# Mutating a minibinder against a Bipolaris AA1-like protein

The target was an AA1-like domain-containing protein from Bipolaris, possibly just one domain of it.

Target sequence: MVSFTTLLTLAAGALAAPAPADTQSPPQQVLPAGYPNPWAWHVEDFEAGCVRSGCYYRFNLSVPATEAYPQGGKYSCSGTENGEFGNENTFEDCSIVGDDNAATAAAKLGRRINSEPPKQLYVSFLKPGSAADQTNPYNFTAITTDWTYNAFVAVDEEFDVYPTIWQQYPLPQSKVA

The starting minibinder had 74 residues: SKEEKREEAKEVLQKYYKEGKIDEEMLREINAFINIFFLGKSENKETIKEHREELEELIKDHPELKEELDELLN

A model of the two together, with the target as the first chain:
């Protein structure tokens, strides 16, 4: 018997929740089996800054080991954007740090709106497909606005990002690592 | 290496800021130009020239800083 009480309890709990307690929770993630919930990637040594003619970012990324991909990954990510608004920026490949890894990472800033600096940071991780699906590698992307252009004044900024699988955030697959 | 030079340039800027020789706004702008220079992948020579001209104008009143940065940027 599917209980209406169960559905109402979930809906009432979600709708009746106190003022924005979940604004500090990880974003909802859609992940295949074998990944933790939540799955947090760690960003550290984050730097970002802008001038009129462009912005830059640089950070280190740690993708933790999981049951589905026990190696995880460590990467050094950096890139720029050229100050143009309205156009999507291109993902820049991250460098693999430490042991060789079949999985790759990439990052970019979101597009500018109204000549303001980009507000979104995109981070992607492309692991090779399983033996059963060699033609459909998983592409995971985290998009966050929970960071600042800290340039030089913030020290050793670090934060987590929370990816989801590509098809929930349909970025061009050729543009991700 | 480029990463070593980028870090040296950042240290030079932080020294000048902590000594009060440049203010926070100038530090932010110079730091951003330097990082775009070292982290940028553009091969557009007009864009590179424009960035360098903006940096030169920004630091024109700081000849010691210009000298230290020129060594790292060249």
């Amino acid at each position: 018997m599917v209980s209406f009480t169960t559905l109402l309890t979930l809906a009432a709990g979600a709708l009746a929740a106190p003022a924005p307690a979940d604004t500090q929770s990880p974003p909802q993630q859609v992940l295949p089996a074998g990944y933790p919930n939540p799955w947090a990637w760690h960003v550290e040594d984050f730097e970002a800054g802008c001038v009129r003619s462009g912005c830059y970012y640089r950070f280190n990324l740690s993708v933790p080991a999981t049951e589905a991909y026990p190696q995880g990954g460590k990467y050094s990510c950096s890139g720029t954007e050229n100050g143009e608004f309205g156009n999507e920026n291109t993902f820049e490949d991250c460098s693999i740090v430490g042991d060789d890894n079949a999985a790759t990472a990439a990052a970019k800033l979101g597009r500018r709106i109204n000549s303001e600096p980009p507000k979104q940071l995109y981070v992607s991780f492309l692991k090779p497909g399983s033996a059963a699906d060699q033609t459909n590698p998983y592409n995971f992307t985290a998009i966050t606005t929970d960071w600042t252009y800290n340039a030089f004044v913030a020290v050793d900024e670090e934060f987590d990002v929370y990816p989801t699988i590509w098809q929930q955030y349909p970025l061009p697959q050729s543009k991700v690592a | 290496s480029k990463e070593e030079k980028r870090e040296e340039a950042k240290e030079v800027l932080q020294k000048y800021y902590k000594e009060g020789k440049i203010d926070e706004e100038m530090l932010r702008e110079i730091n951003a130009f330097i990082n775009i220079f070292f982290l940028g992948k553009s091969e557009n020579k007009e864009t590179i020239k424009e960035h360098r001209e903006e940096l030169e104008e920004l630091i024109k009143d700081h000849p010691e800083l210009k000298e230290e940065l020129d060594e790292l940027l060249n």

The site comprised target strands bearing Glu47, Val51, Tyr56, Arg58 and Ser78 to Thr80, and loops including Arg52, Ser53, Glu81 to Phe85, Glu92 and Ala151 to Val153. Every structure and binding outcome described here was computed, not measured.

Headings name binder mutations, each pair made on the parent sequence, meaning the best design up to that point.

## Aspartate in place of Asn31, leucine in place of Lys41

In binder helix 2, Asn31 hydrogen-bonded to target Tyr56, while loop residue Lys41 formed a salt bridge with target Glu92. The mutations were predicted to reduce affinity sharply. No reliable pose emerged, perhaps because aspartate lacks the amide donor and leucine cannot pair with a charge.

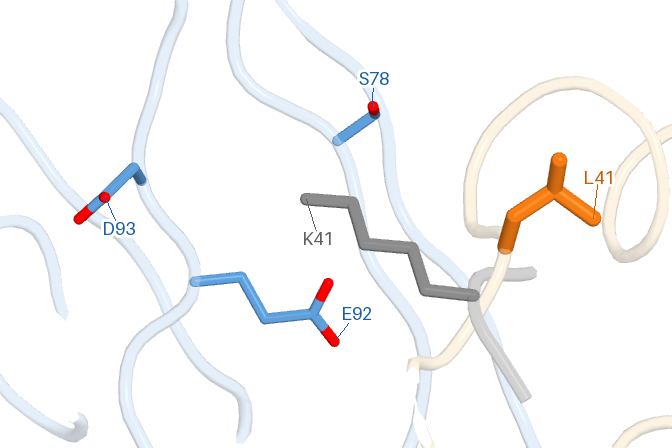
Leucine in place of Lys41 near target Ser78, Glu92 and Asp93, with the old side chain gray, the new one orange and target residues blue. Each close-up shows one of several predicted models, with close polar atoms joined by dashes; the discussion ignores those that don't recur across predictions.

## Glutamine in place of Glu3, leucine in place of Asn31

Glu3, in helix 1, had no steady contact, whereas Asn31 bonded to target Tyr56. This mutant was likely a looser binder, by prediction, than the parent sequence. Its placement was uncertain, and although leucine cannot form that hydrogen bond, neither mutation was isolated.

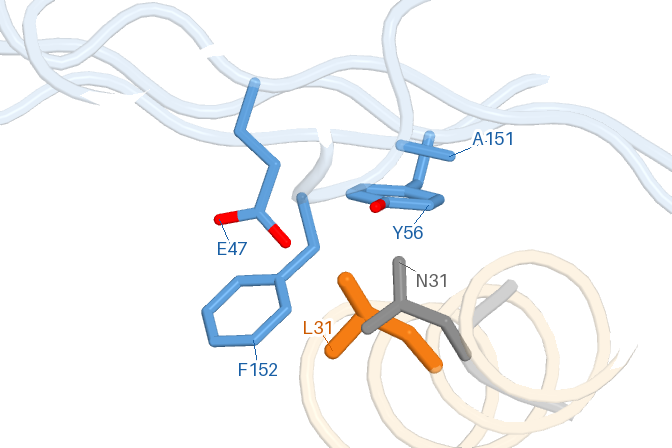
Leucine in place of Asn31 near target Tyr56 and Phe152.

## Glutamate in place of Leu27, leucine in place of Asn35

Along helix 2, Leu27 rested against target Phe152 and Asn35 against Tyr56. Taking on both mutations meant a large predicted loss of binding. The complex could not be modelled confidently; a carboxylate plausibly made a poor neighbour for the Phe152 ring.

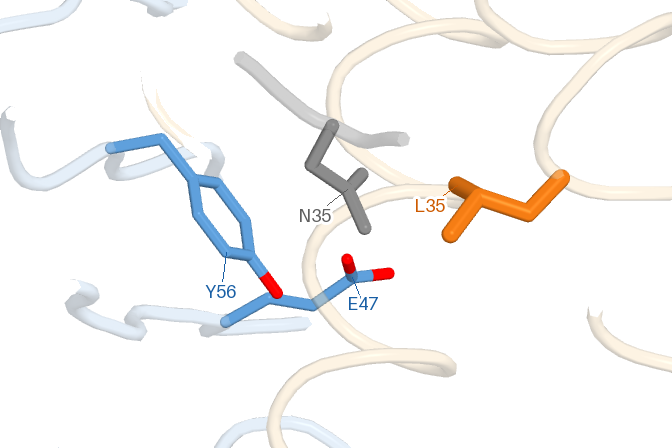
Leucine in place of Asn35, overlaid on the parent pose near target Glu47 and Tyr56.

## Lysine in place of Glu3, alanine in place of Glu54

Glu3 made no lasting contact, and Glu54, in helix 3, hydrogen-bonded to target Ser53. The mutant was computed to be much the weaker binder. It had no dependable pose, possibly because alanine removed a polar anchor on that target loop.

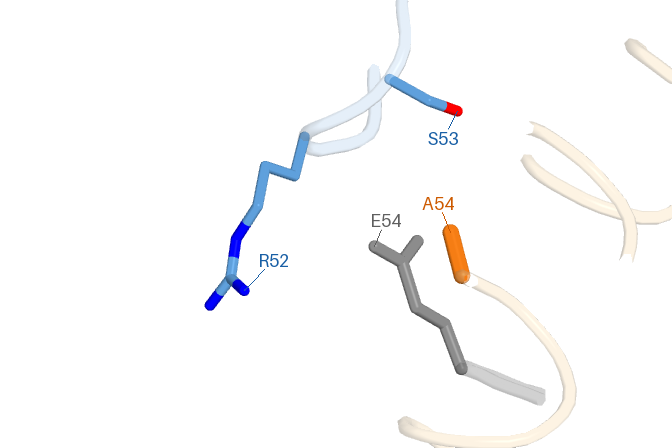
Alanine in place of Glu54 near target Arg52 and Ser53.

## Phenylalanine in place of Leu27, tyrosine in place of Phe33

Leu27 touched target Phe152, and Phe33, also in helix 2, touched Val51. With these mutations, binding was expected to persist about unchanged, and the parent sequence stayed. Both new rings kept those partners, suggesting some tolerance, although binder Ile36 lost target Gly54 and Cys55.

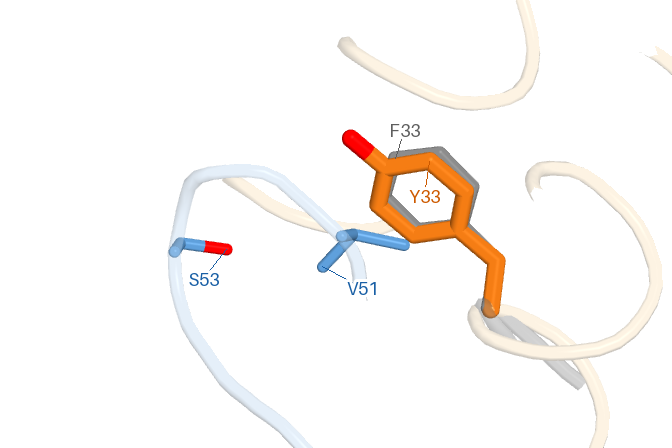
Tyrosine in place of Phe33 near target Val51 and Ser53.

## Arginine in place of Glu7, isoleucine in place of Leu27

Glu7, in helix 1, had no regular partner, while Leu27 met target Phe152. The pair was predicted to reduce affinity. Arg7 found no partner either and Ile27 still met Phe152, so the contacts left the decline unexplained.

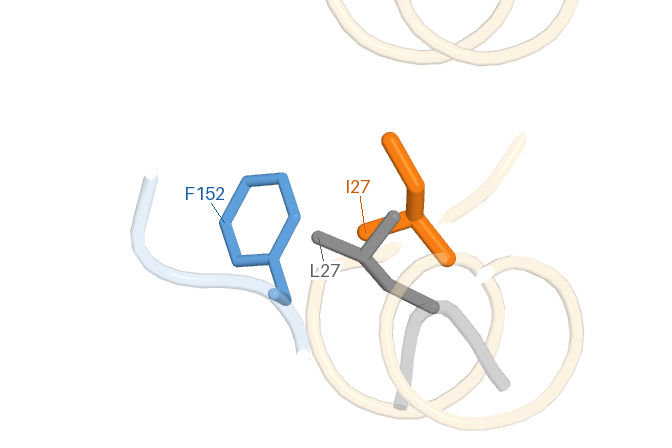
Isoleucine in place of Leu27 beside target Phe152.

## Serine in place of Asn35, isoleucine in place of Leu39

Both old helix 2 residues lay against target Tyr56, with Leu39 also reaching Arg58 and Ser78. This mutant was modelled as a tighter binder and became the parent sequence. Ser35 kept Tyr56, while Ile39 held Tyr56 and Ser78 and traded Arg58 for Gly79 and Thr80. A small residue beside a beta-branched one may have fitted these strands better.

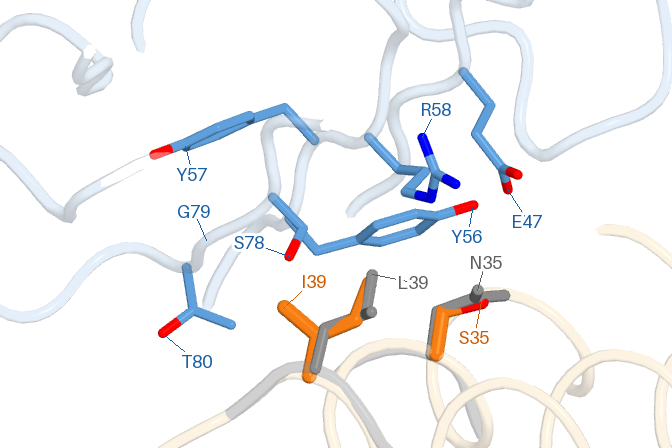
Serine in place of Asn35 and isoleucine in place of Leu39 near target Tyr56 and Ser78 to Thr80.

## Leucine in place of Lys10, phenylalanine in place of Asn31

Lys10, in helix 1, paired with target Glu47 and touched Phe152; Asn31 hydrogen-bonded to Tyr56 and the Ala151 backbone. Adopting the mutations brought a predicted loss of binding. Phe31 settled against target Ala151 and Phe152, but Leu10 had no steady contact. The new packing apparently did not repay the lost interactions.

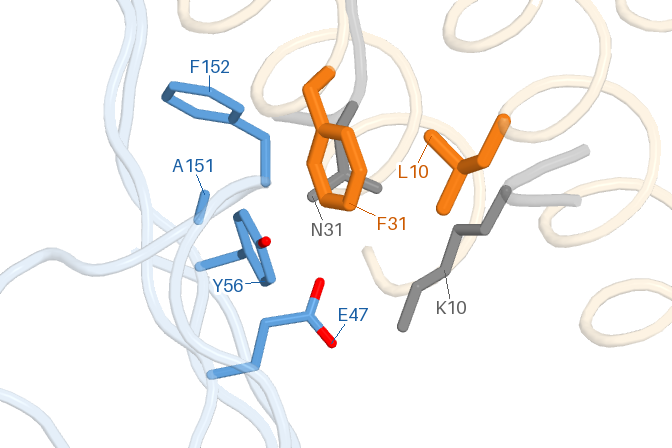
Leucine in place of Lys10 and phenylalanine in place of Asn31 near target Glu47, Tyr56 and Phe152.

## Lysine in place of Arg6, valine in place of Ile36

Arg6, in helix 1, formed a salt bridge with target Glu47, and Ile36, in helix 2, covered Cys55 and Tyr56. The mutant was predicted to be by far the weaker binder. No trustworthy pose resulted. Both mutations preserved chemical class, so reach and shape may have mattered.

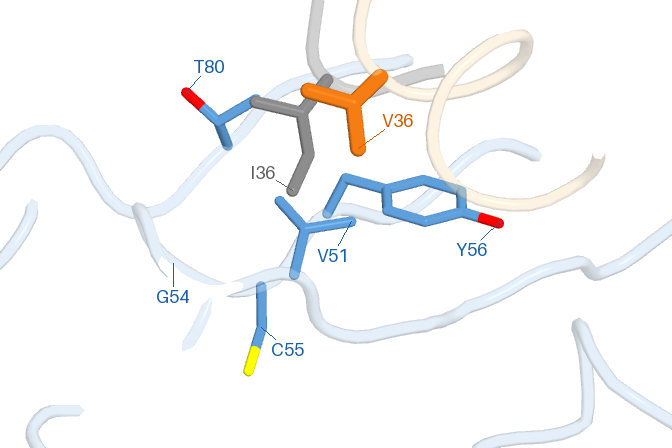
Valine in place of Ile36 near target Gly54, Cys55 and Tyr56.

## Glutamine in place of both Arg6 and Asn31

Arg6 paired with target Glu47, while Asn31 bonded to Tyr56 and Ala151. With two glutamines, binding was expected to weaken greatly. The pose was again unresolved; removing the charge facing Glu47 was one possible cause.

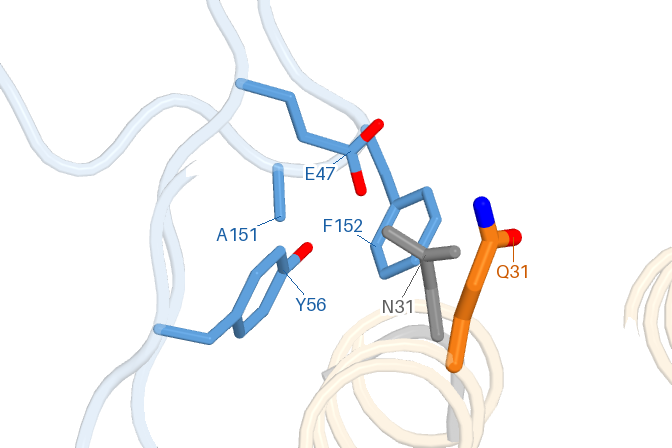
Glutamine in place of Asn31 near target Tyr56 and Ala151.

## Phenylalanine in place of Arg28, serine in place of His51

Arg28, in helix 2, leaned on target Ala151 and Val153, and His51, in helix 3, hydrogen-bonded to Ser53. The mutations were predicted to cut affinity severely. No clear pose formed. Serine may have been too short to reach Ser53, though the new ring could equally have been responsible.

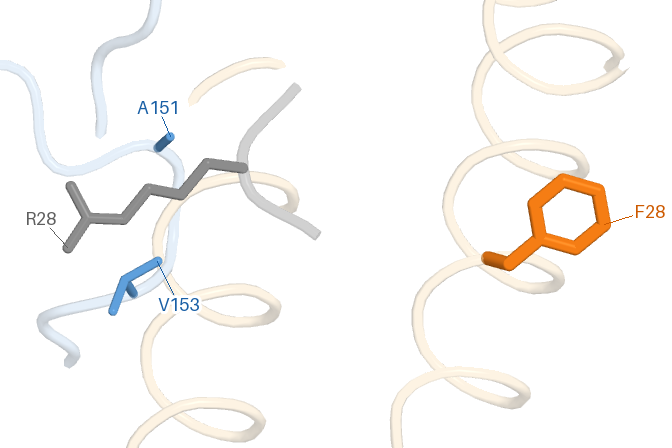
Phenylalanine in place of Arg28, overlaid on the parent pose near target Ala151 and Val153.

## Leucine in place of Phe33, arginine in place of Thr47

Phe33 sat against target Val51, while Thr47, in helix 3, had no consistent contact. The mutant was computed to bind more tightly and became the parent sequence. Leu33 retained Val51, Arg47 hydrogen-bonded to the backbone of target Glu81 and Gly83, and binder Glu54 gained Val51 and Arg52. Arginine's reach into an acidic loop and leucine's smaller bulk could both have helped.

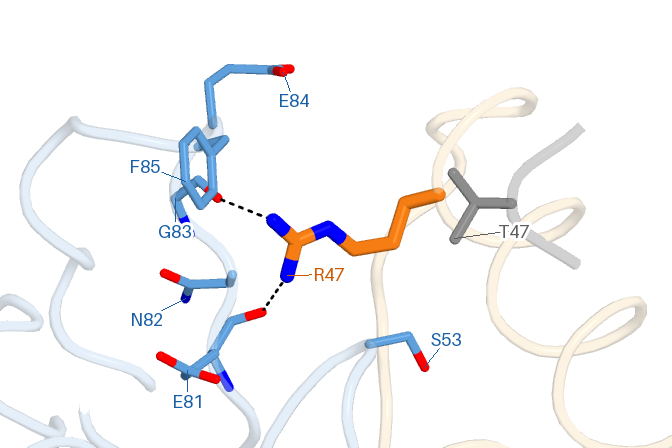
Arginine in place of Thr47 near target Glu81 to Phe85.

## Tyrosine in place of Asn31, serine in place of Asn44

Asn31 now bonded only to the target's Ala151 backbone, and loop residue Asn44 bonded to Glu84. Taking on these mutations gave a predicted improvement in binding, and both were carried forward. Tyr31 lay against target Phe152, while Ser44 only grazed Asn82 and Glu84. Binder Lys41 and Glu43 gained hydrogen bonds to the target's Asp93 backbone and Thr80, respectively, although Lys10 lost its salt bridge. Aromatic packing, a resettled loop or both may have contributed.

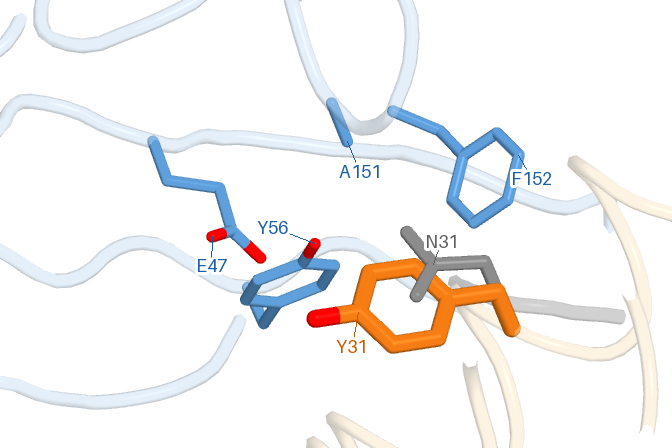
Tyrosine in place of Asn31 near target Tyr56 and Phe152.

## Leucine in place of Lys10, phenylalanine in place of Leu33

Lys10 touched target Phe152, and Leu33 touched Val51. This mutant was modelled as much the weaker binder. Leu10 again lacked steady contact. Phe33 kept Val51, but binder Glu29 lost it and Arg47 lost its bond to the Glu81 backbone, hinting that the larger ring shifted the fit.

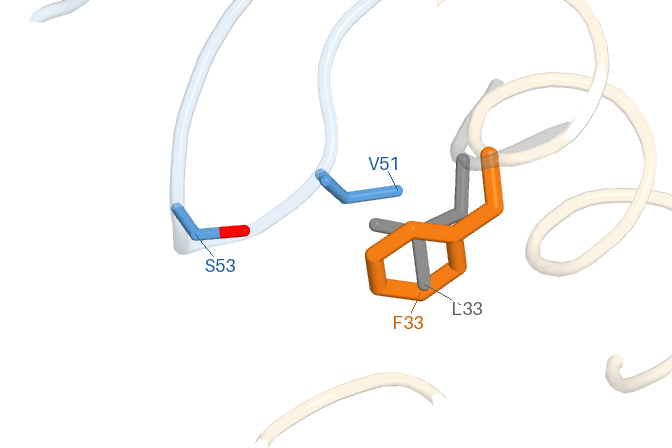
Phenylalanine in place of Leu33 near target Val51 and Ser53.

## Lysine in place of Glu29, phenylalanine in place of Tyr31

In helix 2, Glu29 met target Val51 and Tyr31 met Phe152. Binding was expected to hold roughly level under these mutations, so the parent sequence was retained. Both contacts survived, suggesting that neither the negative charge nor the hydroxyl was essential.

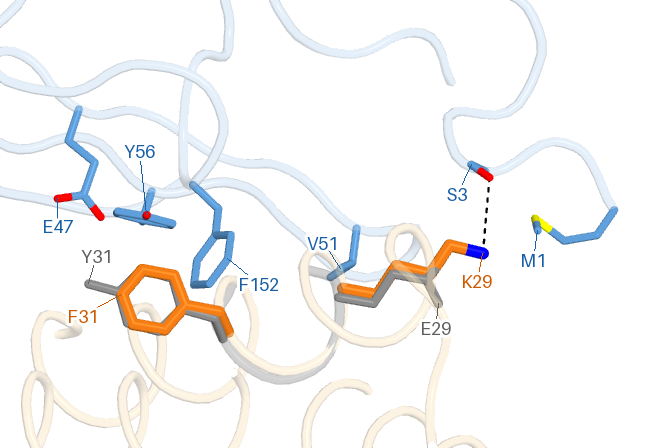
Lysine in place of Glu29 and phenylalanine in place of Tyr31 near target Val51 and Phe152.

## Arginine in place of both Glu46 and Glu54

In helix 3, Glu46 touched target Phe85 near the like-charged Glu84, while Glu54 packed against Val51 and Arg52 and hydrogen-bonded to Arg52 and Ser53. The reversals were predicted to reduce affinity. Arg46 gained a salt bridge with Glu84, but Arg54 lost its predecessor's contacts and faced the positive Arg52, which probably outweighed that gain.

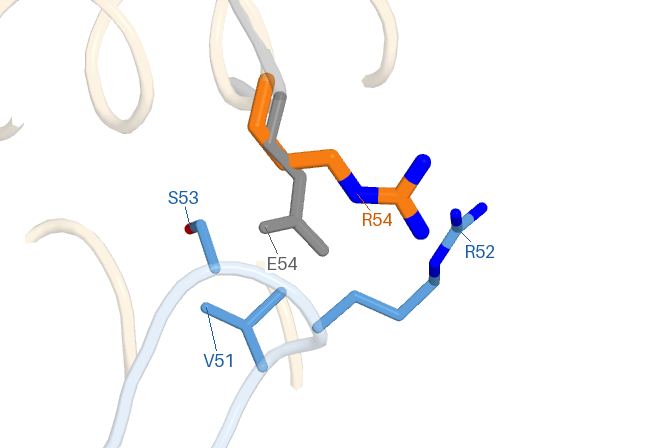
Arginine in place of Glu54 near target Val51, Arg52 and Ser53.

## Proline in place of Leu27, arginine in place of Ile39

Leu27 contacted target Phe152, and Ile39 spanned Tyr56 and Ser78 to Thr80. The mutant was, by prediction, a far looser binder. Pro27 kept Phe152, and Arg39 paired with Glu92 but gave up Tyr56 and Ser78; binder Ile36 also lost Gly54 and Cys55. Poorer strand packing or a helix distorted by proline could have explained it.

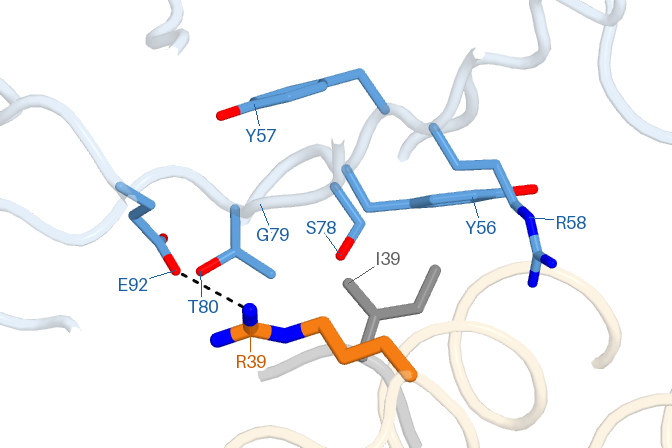
Arginine in place of Ile39 near target Tyr56, Thr80 and Glu92.

## Leucine in place of Arg6, phenylalanine in place of Leu27

Arg6 bridged to target Glu47 despite nearby Arg58, and Leu27 rested on Phe152. Introducing the pair meant a predicted loss of binding. Phe27 kept its partner, while Leu6 merely brushed Arg58. Since Phe27 had been tolerated in an earlier mutant, the missing salt bridge was the likelier cause.

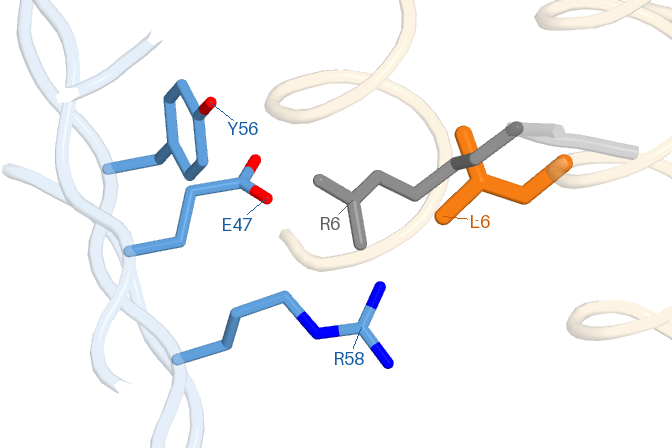
Leucine in place of Arg6 near target Glu47 and Arg58.

## The final design and what the predictions favored

The best design carried Tyr31, Leu33, Ser35, Ile39, Ser44 and Arg47. It had a confidently modelled interface and was predicted to bind far better than the start.

Final sequence: SKEEKREEAKEVLQKYYKEGKIDEEMLREIYALISIFFIGKSESKERIKEHREELEELIKDHPELKEELDELLN

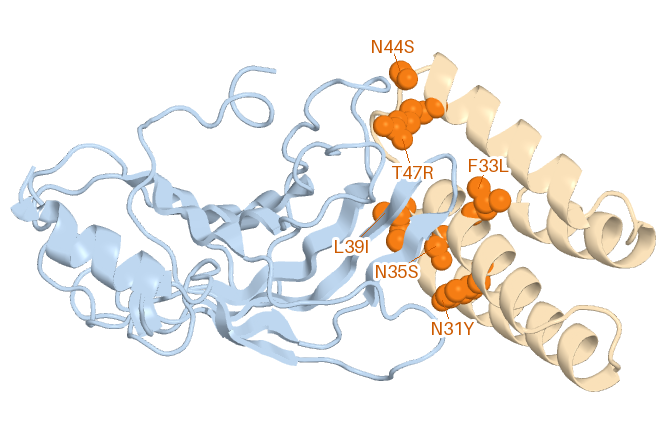
The final complex, with the target pale blue, the binder pale orange and side chains differing from the start as orange spheres.

Because mutations came in pairs, individual preferences remained inferences. The predictions favored compact packing from helix 2: small Ser35 with branched Ile36 and Ile39 over target Tyr56 and its neighbouring strand, and Leu33 against Val51. Target Phe152 suited leucine or phenylalanine at binder position 27 and, in the later designs, an aromatic ring at 31, with Lys10 alongside.

Around that core, the models favored polar anchors: binder Arg6 for target Glu47, Lys41 near Glu92 and Asp93, Arg47 for the Glu81 loop, and His51 and Glu54 at Ser53. They argued against replacing Arg6, putting leucine at 10, shortening Ile36, placing glutamate or proline at 27, or facing target Arg52 with a positive charge. New salt bridges did not raise predicted affinity in mutants that also gave up established packing and hydrogen bonds.